The starting design was a helical minibinder of 91 residues, set against a Toprim domain-containing protein from a Micrarchaeota archaeon. Every structure and binding effect described here was predicted by computation, and none was measured.

Target sequence, possibly one domain of the protein: MQQSTKRGLGEKAKGDAPKRVAGKMHKGKLETLEKMFSSAESKVLLVEGKHDIAALRAVGVDARFVTANDTPERIAARLARTGESRVFLLLDFDREGLRKQQFFKAFLEEQGFSVETGFARKMRSLLGFTHAEEVERKYAVLKKKGELNGKNVR

Starting design: MTLAEFERLFASGKTSLKRLRRELNALLDRADDREARRILRAVVRVAGGEPTDALMDFLEAAAVEASKPSADRIIRFQQRLMAGEDVDDDD

Predicted structure:
Amino acid sequence: MQQSTKRGLGEKAKGDAPKRVAGKMHKGKLETLEKMFSSAESKVLLVEGKHDIAALRAVGVDARFVTANDTPERIAARLARTGESRVFLLLDFDREGLRKQQFFKAFLEEQGFSVETGFARKMRSLLGFTHAEEVERKYAVLKKKGELNGKNVR
Amino acid sequence: MTLAEFERLFASGKTSLKRLRRELNALLDRADDREARRILRAVVRVAGGEPTDALMDFLEAAAVEASKPSADRIIRFQQRLMAGEDVDDDD
Repeated sequence: MQQSTKRGLGEKAKGDAPKRVAGKMHKGKLETLEKMFSSAESKVLLVEGKHDIAALRAVGVDARFVTANDTPERIAARLARTGESRVFLLLDFDREGLRKQQFFKAFLEEQGFSVETGFARKMRSLLGFTHAEEVERKYAVLKKKGELNGKNVR
Repeated sequence: MTLAEFERLFASGKTSLKRLRRELNALLDRADDREARRILRAVVRVAGGEPTDALMDFLEAAAVEASKPSADRIIRFQQRLMAGEDVDDDD
């Protein structure tokens, strides 16, 4: 049994259980990703643009999308029209994207939204993308590795 | 400040995250690529060795405040840290 540490700043010892082969962990990543993708149906996602939406839909993320291609006030108005108070940011992870994430989290929380940044970060940890439009390609690579690792213990 | 002094400052738990980001970026601004990776690995170590959400928040906030070369180094390191742990850790 393998156990993951959840969160915290500071030292945390990893739990004890003995271990798993690489192919089994890879399959666990795909299962986790696919659960995340299907869970997005109930979410409102703020993304940078149309290419992000296309890549996300291609992997089965069928959320309600709002693009960040307008003034913050107009974006907040569009988000308010969804009727949902919870907003998930899925912006890029380059310097400019991180600046946008920091800005929108603060701005939208002031407007009364509950802003989630962990969904995108978890997806990035599994896929390794910097730009959200890369999700489709990175997922295809991961799936191909899973198909080849079935007997690769050594 | 030296890397060893920064590690002690971080590990003390008594220093604001704002100051720690400032000192980290100052170290990175003087580093070449090899030394920058050494500095960033030390941050992971003194933060507990796990890519926790708190560590990711810290690195992201440091990157936002950094010079462009240092920010690029932090972002690349973060991506490799997250990808490498997911790919290479299992064994």

The binder sat mainly on its fourth and fifth helices. On helix 4, Met56, Asp57 and Glu60 gathered around target Arg121, while Val64 lay against target Leu98 and Arg99. On helix 5, Ala71 and Ile75 met the target surface around Arg95, and Gln78, Gln79 and Met82 followed the target stretch from Arg124 to Thr130.

A script chose the replacements, all in the binder. Each round was built on and compared with the working design, the best one up to that point.

## Round 1: Gln78Val/Asp91Glu

Gln78 on helix 5 hydrogen-bonded to target Arg124, and loop residue Asp91 had no lasting target contact. The variant ranked worse and was dropped. Val78 only grazed the arginine and Glu91 stayed free, so the likely cost was the hydrogen bond, which valine's side chain cannot make.

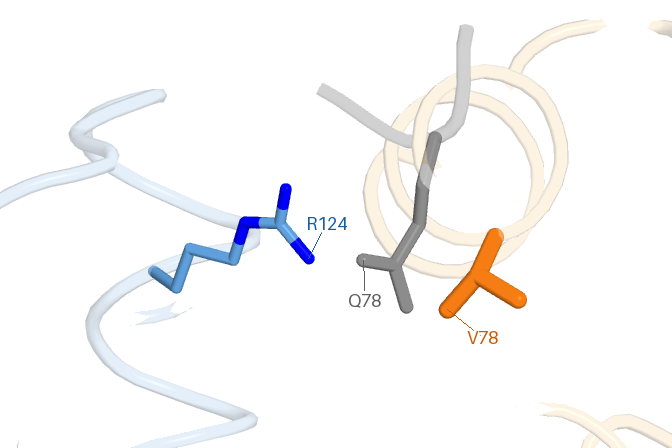
Gln78Val beside target Arg124, with the old side chain gray, the new one orange and the target blue. Throughout, dashed lines are the polar contacts of just the one model drawn; the text follows the consensus of the predictions, so the two can differ.

## Round 2: Asp53Glu/Glu60Phe/Asp86Gln

On helix 4, Glu60 lay against target Leu98 and formed a salt bridge with Arg121, which Asp53 brushed. Loop residue Asp86 was outside the interface. Predicted binding was far weaker, and the binder could not be placed reliably. Trading a paired carboxylate for a bulky ring is a plausible cause, though it was not tested alone.

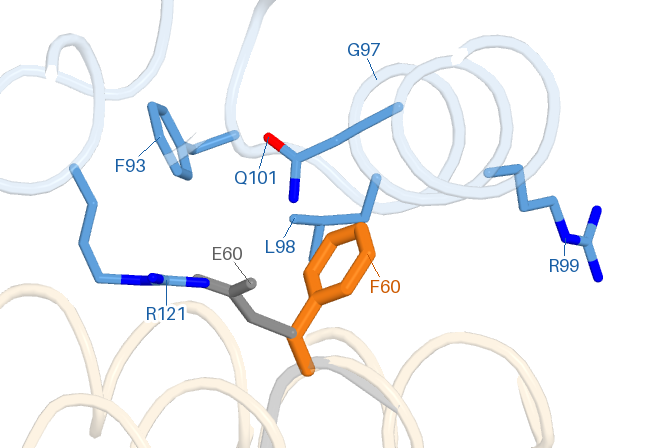
Glu60Phe laid onto the earlier pose, near target Phe93, Leu98, Gln101 and Arg121.

## Round 3: Ala47Glu/Ala66Lys/Asp86Glu

Ala47 on helix 3 grazed target Leu9, loop residue Ala66 made a backbone hydrogen bond to target Arg95, and Asp86 had no partner. This set came out behind in the prediction. Lys66 kept the bond, neither glutamate engaged, and the binder shifted, with Gln79 gaining a bond to target Arg124. These contacts offer no clear explanation.

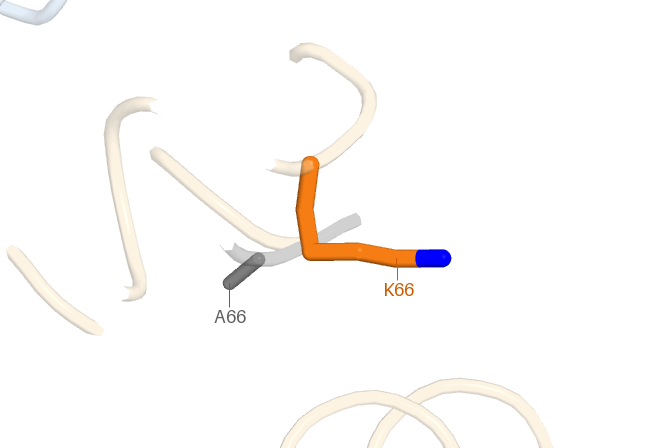
Ala66Lys, with no target residue close enough to draw.

## Round 4: Thr52Ile/Met56Asp/Ala66Asp

Met56 on helix 4 rested against target Arg121. In the loops, Ala66 had its backbone bond to target Arg95 and Thr52 made no steady contact. The replacements were predicted to impair binding severely, and no dependable pose emerged. A short, charged aspartate may be unable to cover the arginine's hydrocarbon stem as methionine can.

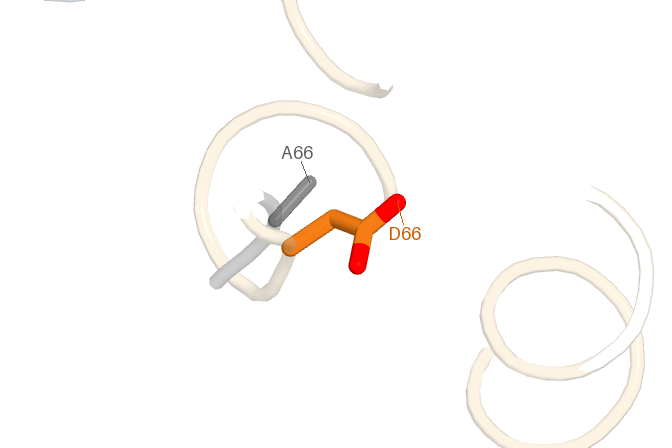
Ala66Asp, with no target residue within drawing distance.

## Round 5: Lys14Arg/Ala83Leu/Asp89Glu

Ala83 on helix 5 just reached target Ser125, while loop residues Lys14 and Asp89 lay off the interface. The variant ranked better and became the working design. Leu83 settled against target Gly128, although Gln79 lost its bond to target Thr130. Glycine leaves backbone exposed for a larger side chain to cover, so leucine may have helped, but its effect was not separated from those of the two loop replacements, which still made no contact.

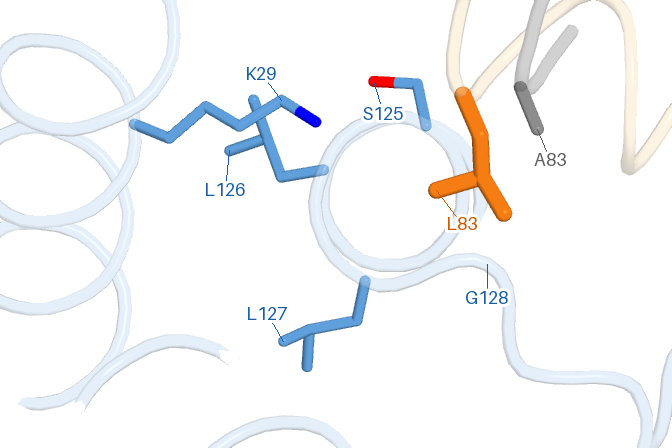
Ala83Leu near target Lys29 and Ser125 through Gly128.

## Round 6: Gln78Leu/Leu83Glu

Gln78 held target Arg124 by a hydrogen bond, and Leu83 covered target Gly128. Predicted binding was weaker. Both new side chains merely skimmed those partners, and in the shifted pose Val64, Gln79 and Met82 lost contacts, though Gln79 regained target Thr130. Polarity was probably misplaced twice, removed where it bonded and added where a nonpolar group had fitted.

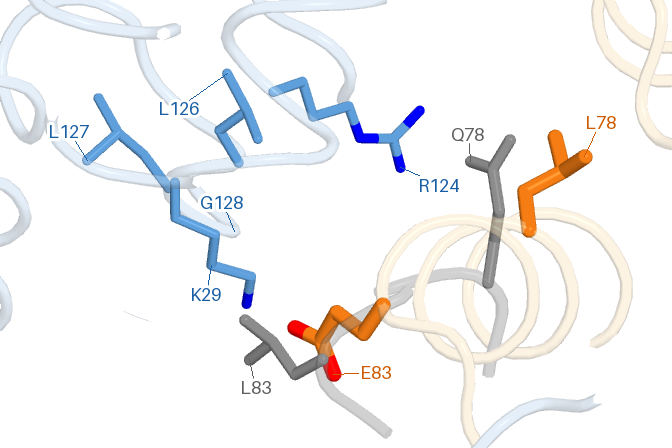
Gln78Leu/Leu83Glu with target Lys29, Arg124 and Gly128.

## Round 7: Ala11Val/Lys68Arg/Leu83Val

Ala11 on helix 1 had no target partner. On helix 5, Lys68 brushed target Arg95 and Leu83 lay on target Gly128. The prediction put this variant behind. Arg68 brought positive charge close to Arg95, and Val83 made only glancing contacts around Gly128. Repulsion, looser packing or both could be responsible.

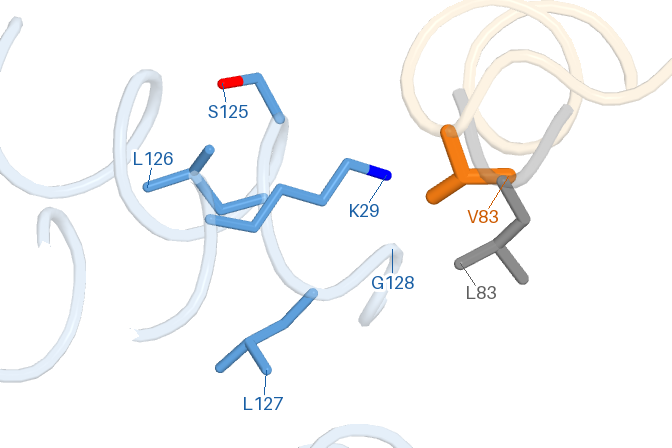
Leu83Val near target Lys29, Ser125, Leu127 and Gly128.

## Round 8: Phe10Asn/Ser67Trp/Met82Trp

Phe10 on helix 1 pressed against target Leu9, loop residue Ser67 grazed target Arg95, and Met82 lay across target Arg124 and Ser125. The result ranked far worse, with no trustworthy placement. Asparagine may have given up a hydrophobic contact, or either tryptophan may have been too large.

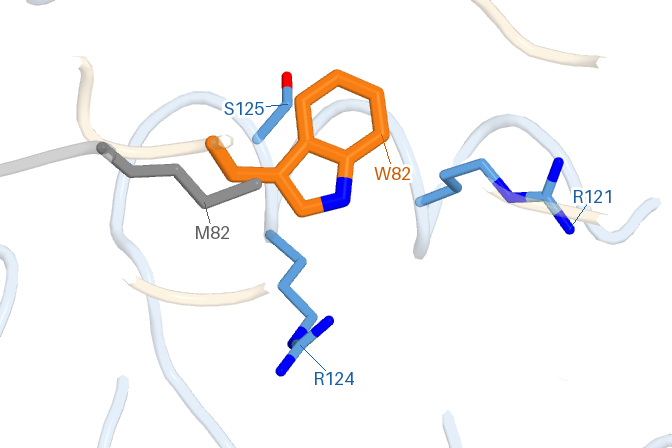
Met82Trp beside target Arg121, Arg124 and Ser125.

## Round 9: Leu17His/Ile75Val/Gln78Met

Leu17 on helix 2 met target Leu9, Ile75 nestled among target Asp94, Arg95 and Leu98, and Gln78 bonded to target Arg124. Binding was predicted to be much weaker. His17 left Leu9, the smaller Val75 met Phe93 and Asp94 but not Leu98, and Met78 lost the hydrogen bond. Together these losses apparently outweighed new polar contacts from binder Glu60 and Gln79.

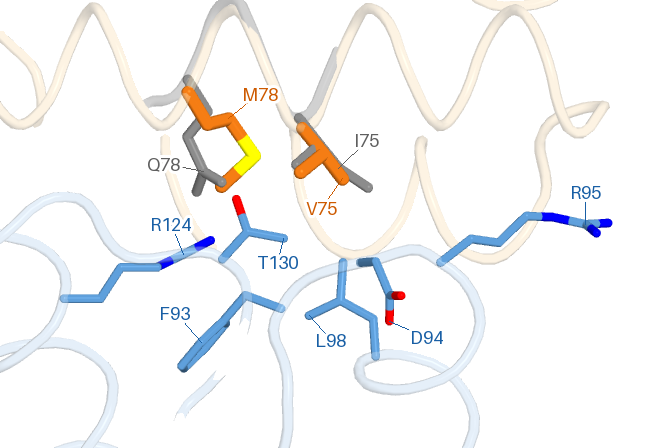
Ile75Val/Gln78Met among target Phe93, Asp94, Leu98 and Arg124.

## Round 10: Lys68Asp/Glu89Asp

Lys68, at the start of helix 5, lightly touched target Arg95, and Glu89 was free in the tail. The pair ranked worse. Asp68 formed a salt bridge with Arg95, Asp89 stayed free and the pose moved. The contacts do not explain the decline, a reminder that an added salt bridge need not improve a design.

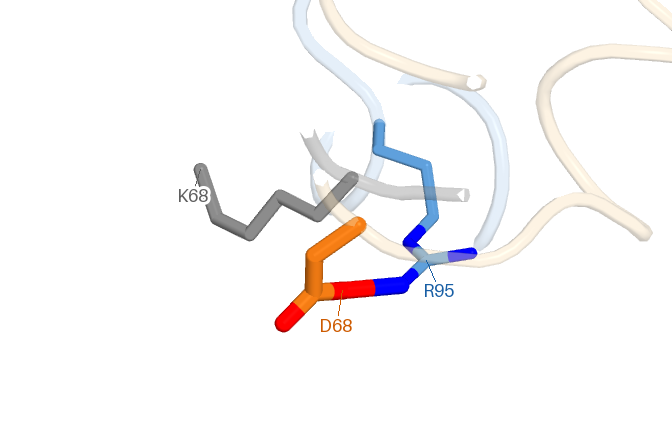
Lys68Asp next to target Arg95.

## Round 11: Phe10His/Ala54Arg/Asp57Glu

Phe10 leaned on target Leu9, which Ala54 on helix 4 also grazed, and Asp57 formed a salt bridge with target Arg121. The combination was predicted to impair binding. Glu57 kept the bridge and added packing, but His10 and Arg54 both lost touch with Leu9. That leucine seems to prefer nonpolar neighbours.

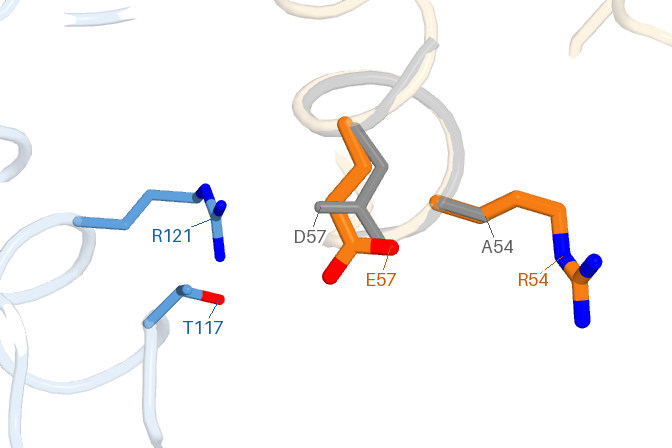
Ala54Arg/Asp57Glu near target Thr117 and Arg121, with the old binder laid onto the new pose.

## Round 12: Gln79Asn/Met82Phe/Leu83Ile

On helix 5, Gln79 touched target Gly128 and bonded to its backbone, Met82 covered target Arg124 and Ser125, and Leu83 also met Gly128. The variant came out far ahead in the prediction and replaced the working design from round 5.

In a shifted pose, Asn79 kept the Gly128 contacts and added hydrogen bonds to target Arg124 and Thr130. Phe82 took over methionine's partners, while Ile83 made only light contacts. Binder Gln78 gained packing against Arg124, and Asp57 lost its bridge to target Arg121. The shorter amide and flat ring may have seated the helix more snugly, but no single replacement can be credited.

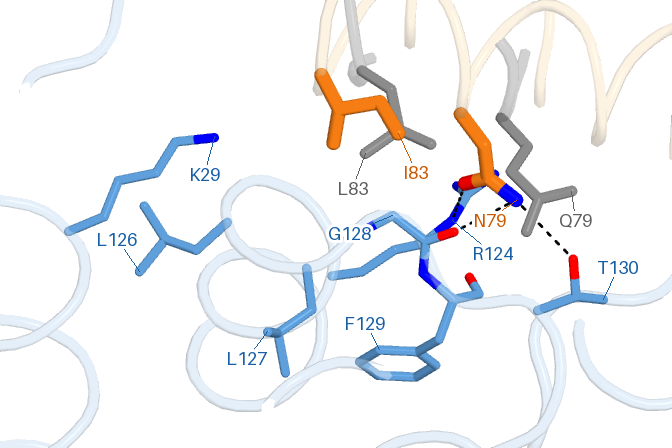
Gln79Asn/Leu83Ile with target Lys29, Arg124, Gly128 and Thr130.

## Round 13: Phe82Tyr/Ile83Leu

Phe82 lay over target Arg124 and Ser125, and Ile83 skimmed target Ala22, Lys29 and Leu126 through Gly128. Predicted binding was stronger, and both replacements were carried forward. Tyr82 kept the ring's partners, and Leu83 again rested on Gly128. Leucine branches farther from the backbone than isoleucine or valine, which may suit this surface, though tyrosine could also have contributed.

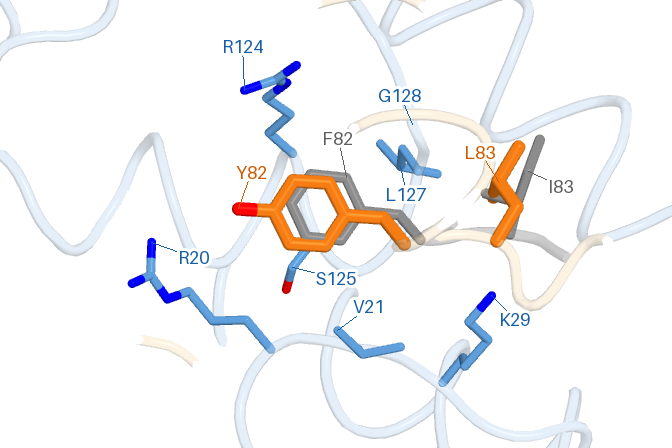
Phe82Tyr/Ile83Leu near target Arg20, Val21, Arg124, Ser125 and Gly128.

## Round 14: Ser67Thr/Asn79Met/Tyr82Met

Ser67 brushed target Arg95, Asn79 bonded to target Arg124, Gly128 and Thr130, and Tyr82 covered target Arg124 and Ser125. This variant ranked far worse. Thr67 behaved like serine and both methionines still packed, but position 79 lost its hydrogen bonds. The binder shifted, and helix 4 gained salt bridges to target Arg121, which apparently could not make up for the missing amide and ring.

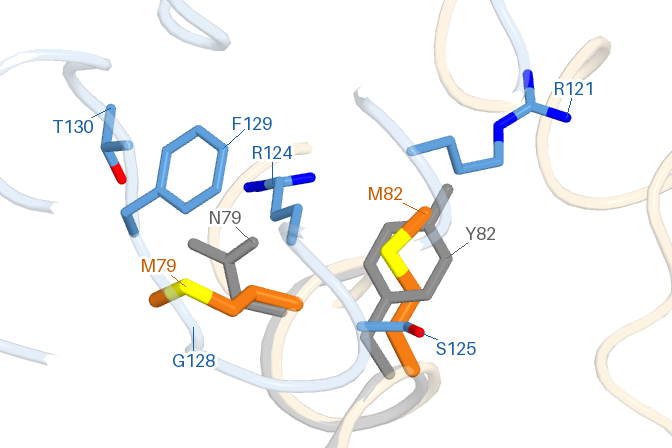
Asn79Met/Tyr82Met near target Arg121, Arg124, Gly128 and Thr130, with the old binder laid onto the new pose.

## Round 15: Lys68Leu/Ile75Tyr/Asn79Tyr

Lys68 grazed target Arg95. Ile75 fitted against target Phe93, Asp94, Leu98 and Thr130, one helical turn from Asn79 and its hydrogen bonds. The set was predicted to impair binding greatly, leaving the pose uncertain. Two large rings probably overcrowded this closely fitted face.

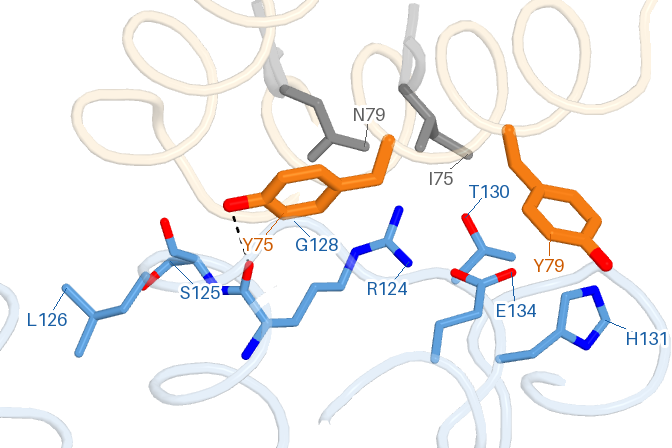
Ile75Tyr/Asn79Tyr near target Arg124, Gly128, Thr130 and His131.

## Round 16: Thr15Ser/Ile75Thr

Loop residue Thr15 had no steady partner, whereas Ile75 filled the patch by target Phe93 and Leu98 and made a backbone bond to target Arg124. The pair fell far behind in the prediction, and no reliable complex was found. Since the loop change was mild, the likelier cause is the small, polar threonine in a largely hydrophobic site.

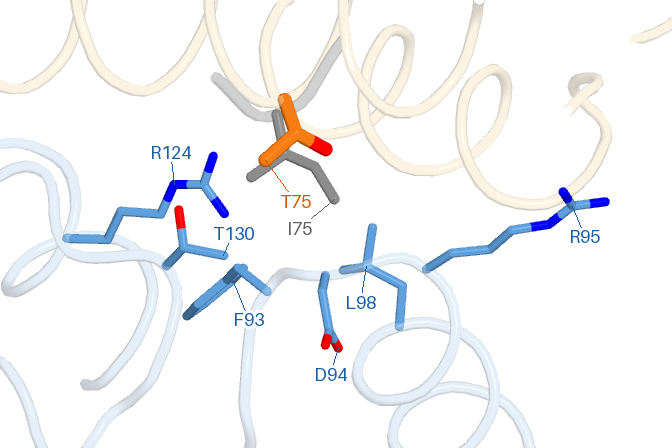
Ile75Thr among target Phe93, Asp94, Leu98 and Thr130.

## Round 17: Arg14Lys/Asn79Gln/Leu83Ala

Arg14 lay off the interface, Asn79 linked target Arg124, Gly128 and Thr130, and Leu83 covered Gly128. Predicted binding was far weaker. Gln79 bonded to Gly128 and Thr130 but not Arg124, and Ala83 lost contact. As the pose shifted, binder Ile75 gave up target Phe93 and its bond to Arg124. The longer amide and smaller nonpolar group may together have unseated helix 5.

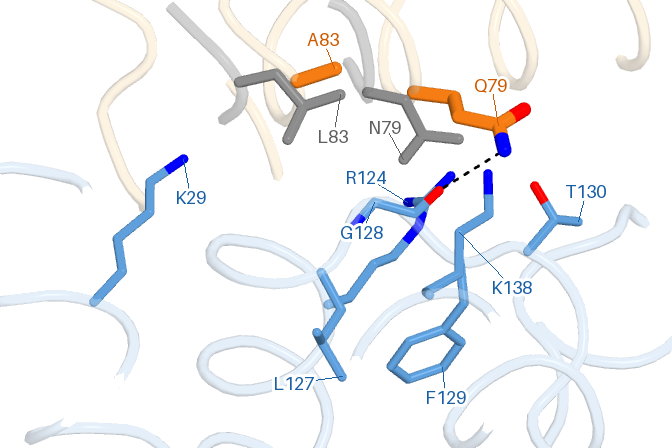
Asn79Gln/Leu83Ala with target Arg124, Gly128 and Thr130.

## The resulting design

The best design was that of round 13. It carried Lys14Arg/Gln79Asn/Met82Tyr/Ala83Leu/Asp89Glu, ranked far better than the start and had a confidently predicted interface.

Final design: MTLAEFERLFASGRTSLKRLRRELNALLDRADDREARRILRAVVRVAGGEPTDALMDFLEAAAVEASKPSADRIIRFQNRLYLGEDVDEDD

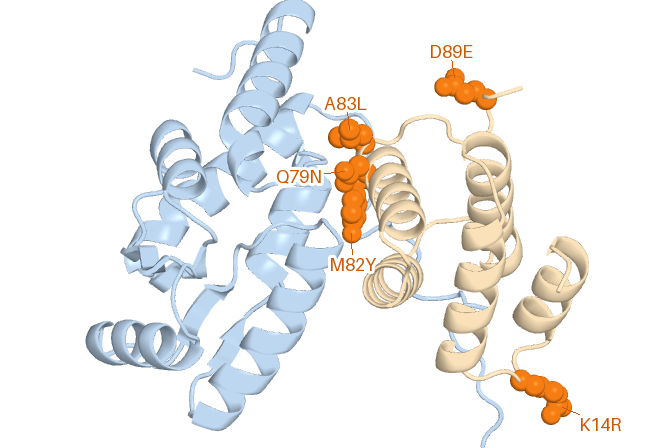
The whole final complex, with the target pale blue, the binder pale orange and side chains that differ from the start as orange spheres.

## What the target favors

The predictions favor a helix 5 that combines close packing with well-placed amides, although every round changed several residues at once. Binder position 75 favors isoleucine against target Phe93 and Leu98. Position 78 favors glutamine for target Arg124, and 79 favors asparagine, which reached target Arg124, Gly128 and Thr130 together. A single aromatic ring suits position 82 over Arg124 and Ser125, and leucine suits 83 over Gly128.

Elsewhere, they favor keeping binder Glu60 paired with target Arg121, Val64 against target Leu98, Ala66 and Ala71 beside target Arg95, and the nonpolar Phe10, Leu17 and Phe58 around target Leu9. They disfavor smaller or much larger residues at 75, loss of the amides at 78 and 79, and polar groups facing Leu9. Extra salt bridges to the target's arginines did not rescue predicted binding when the fit of helix 5 was disturbed.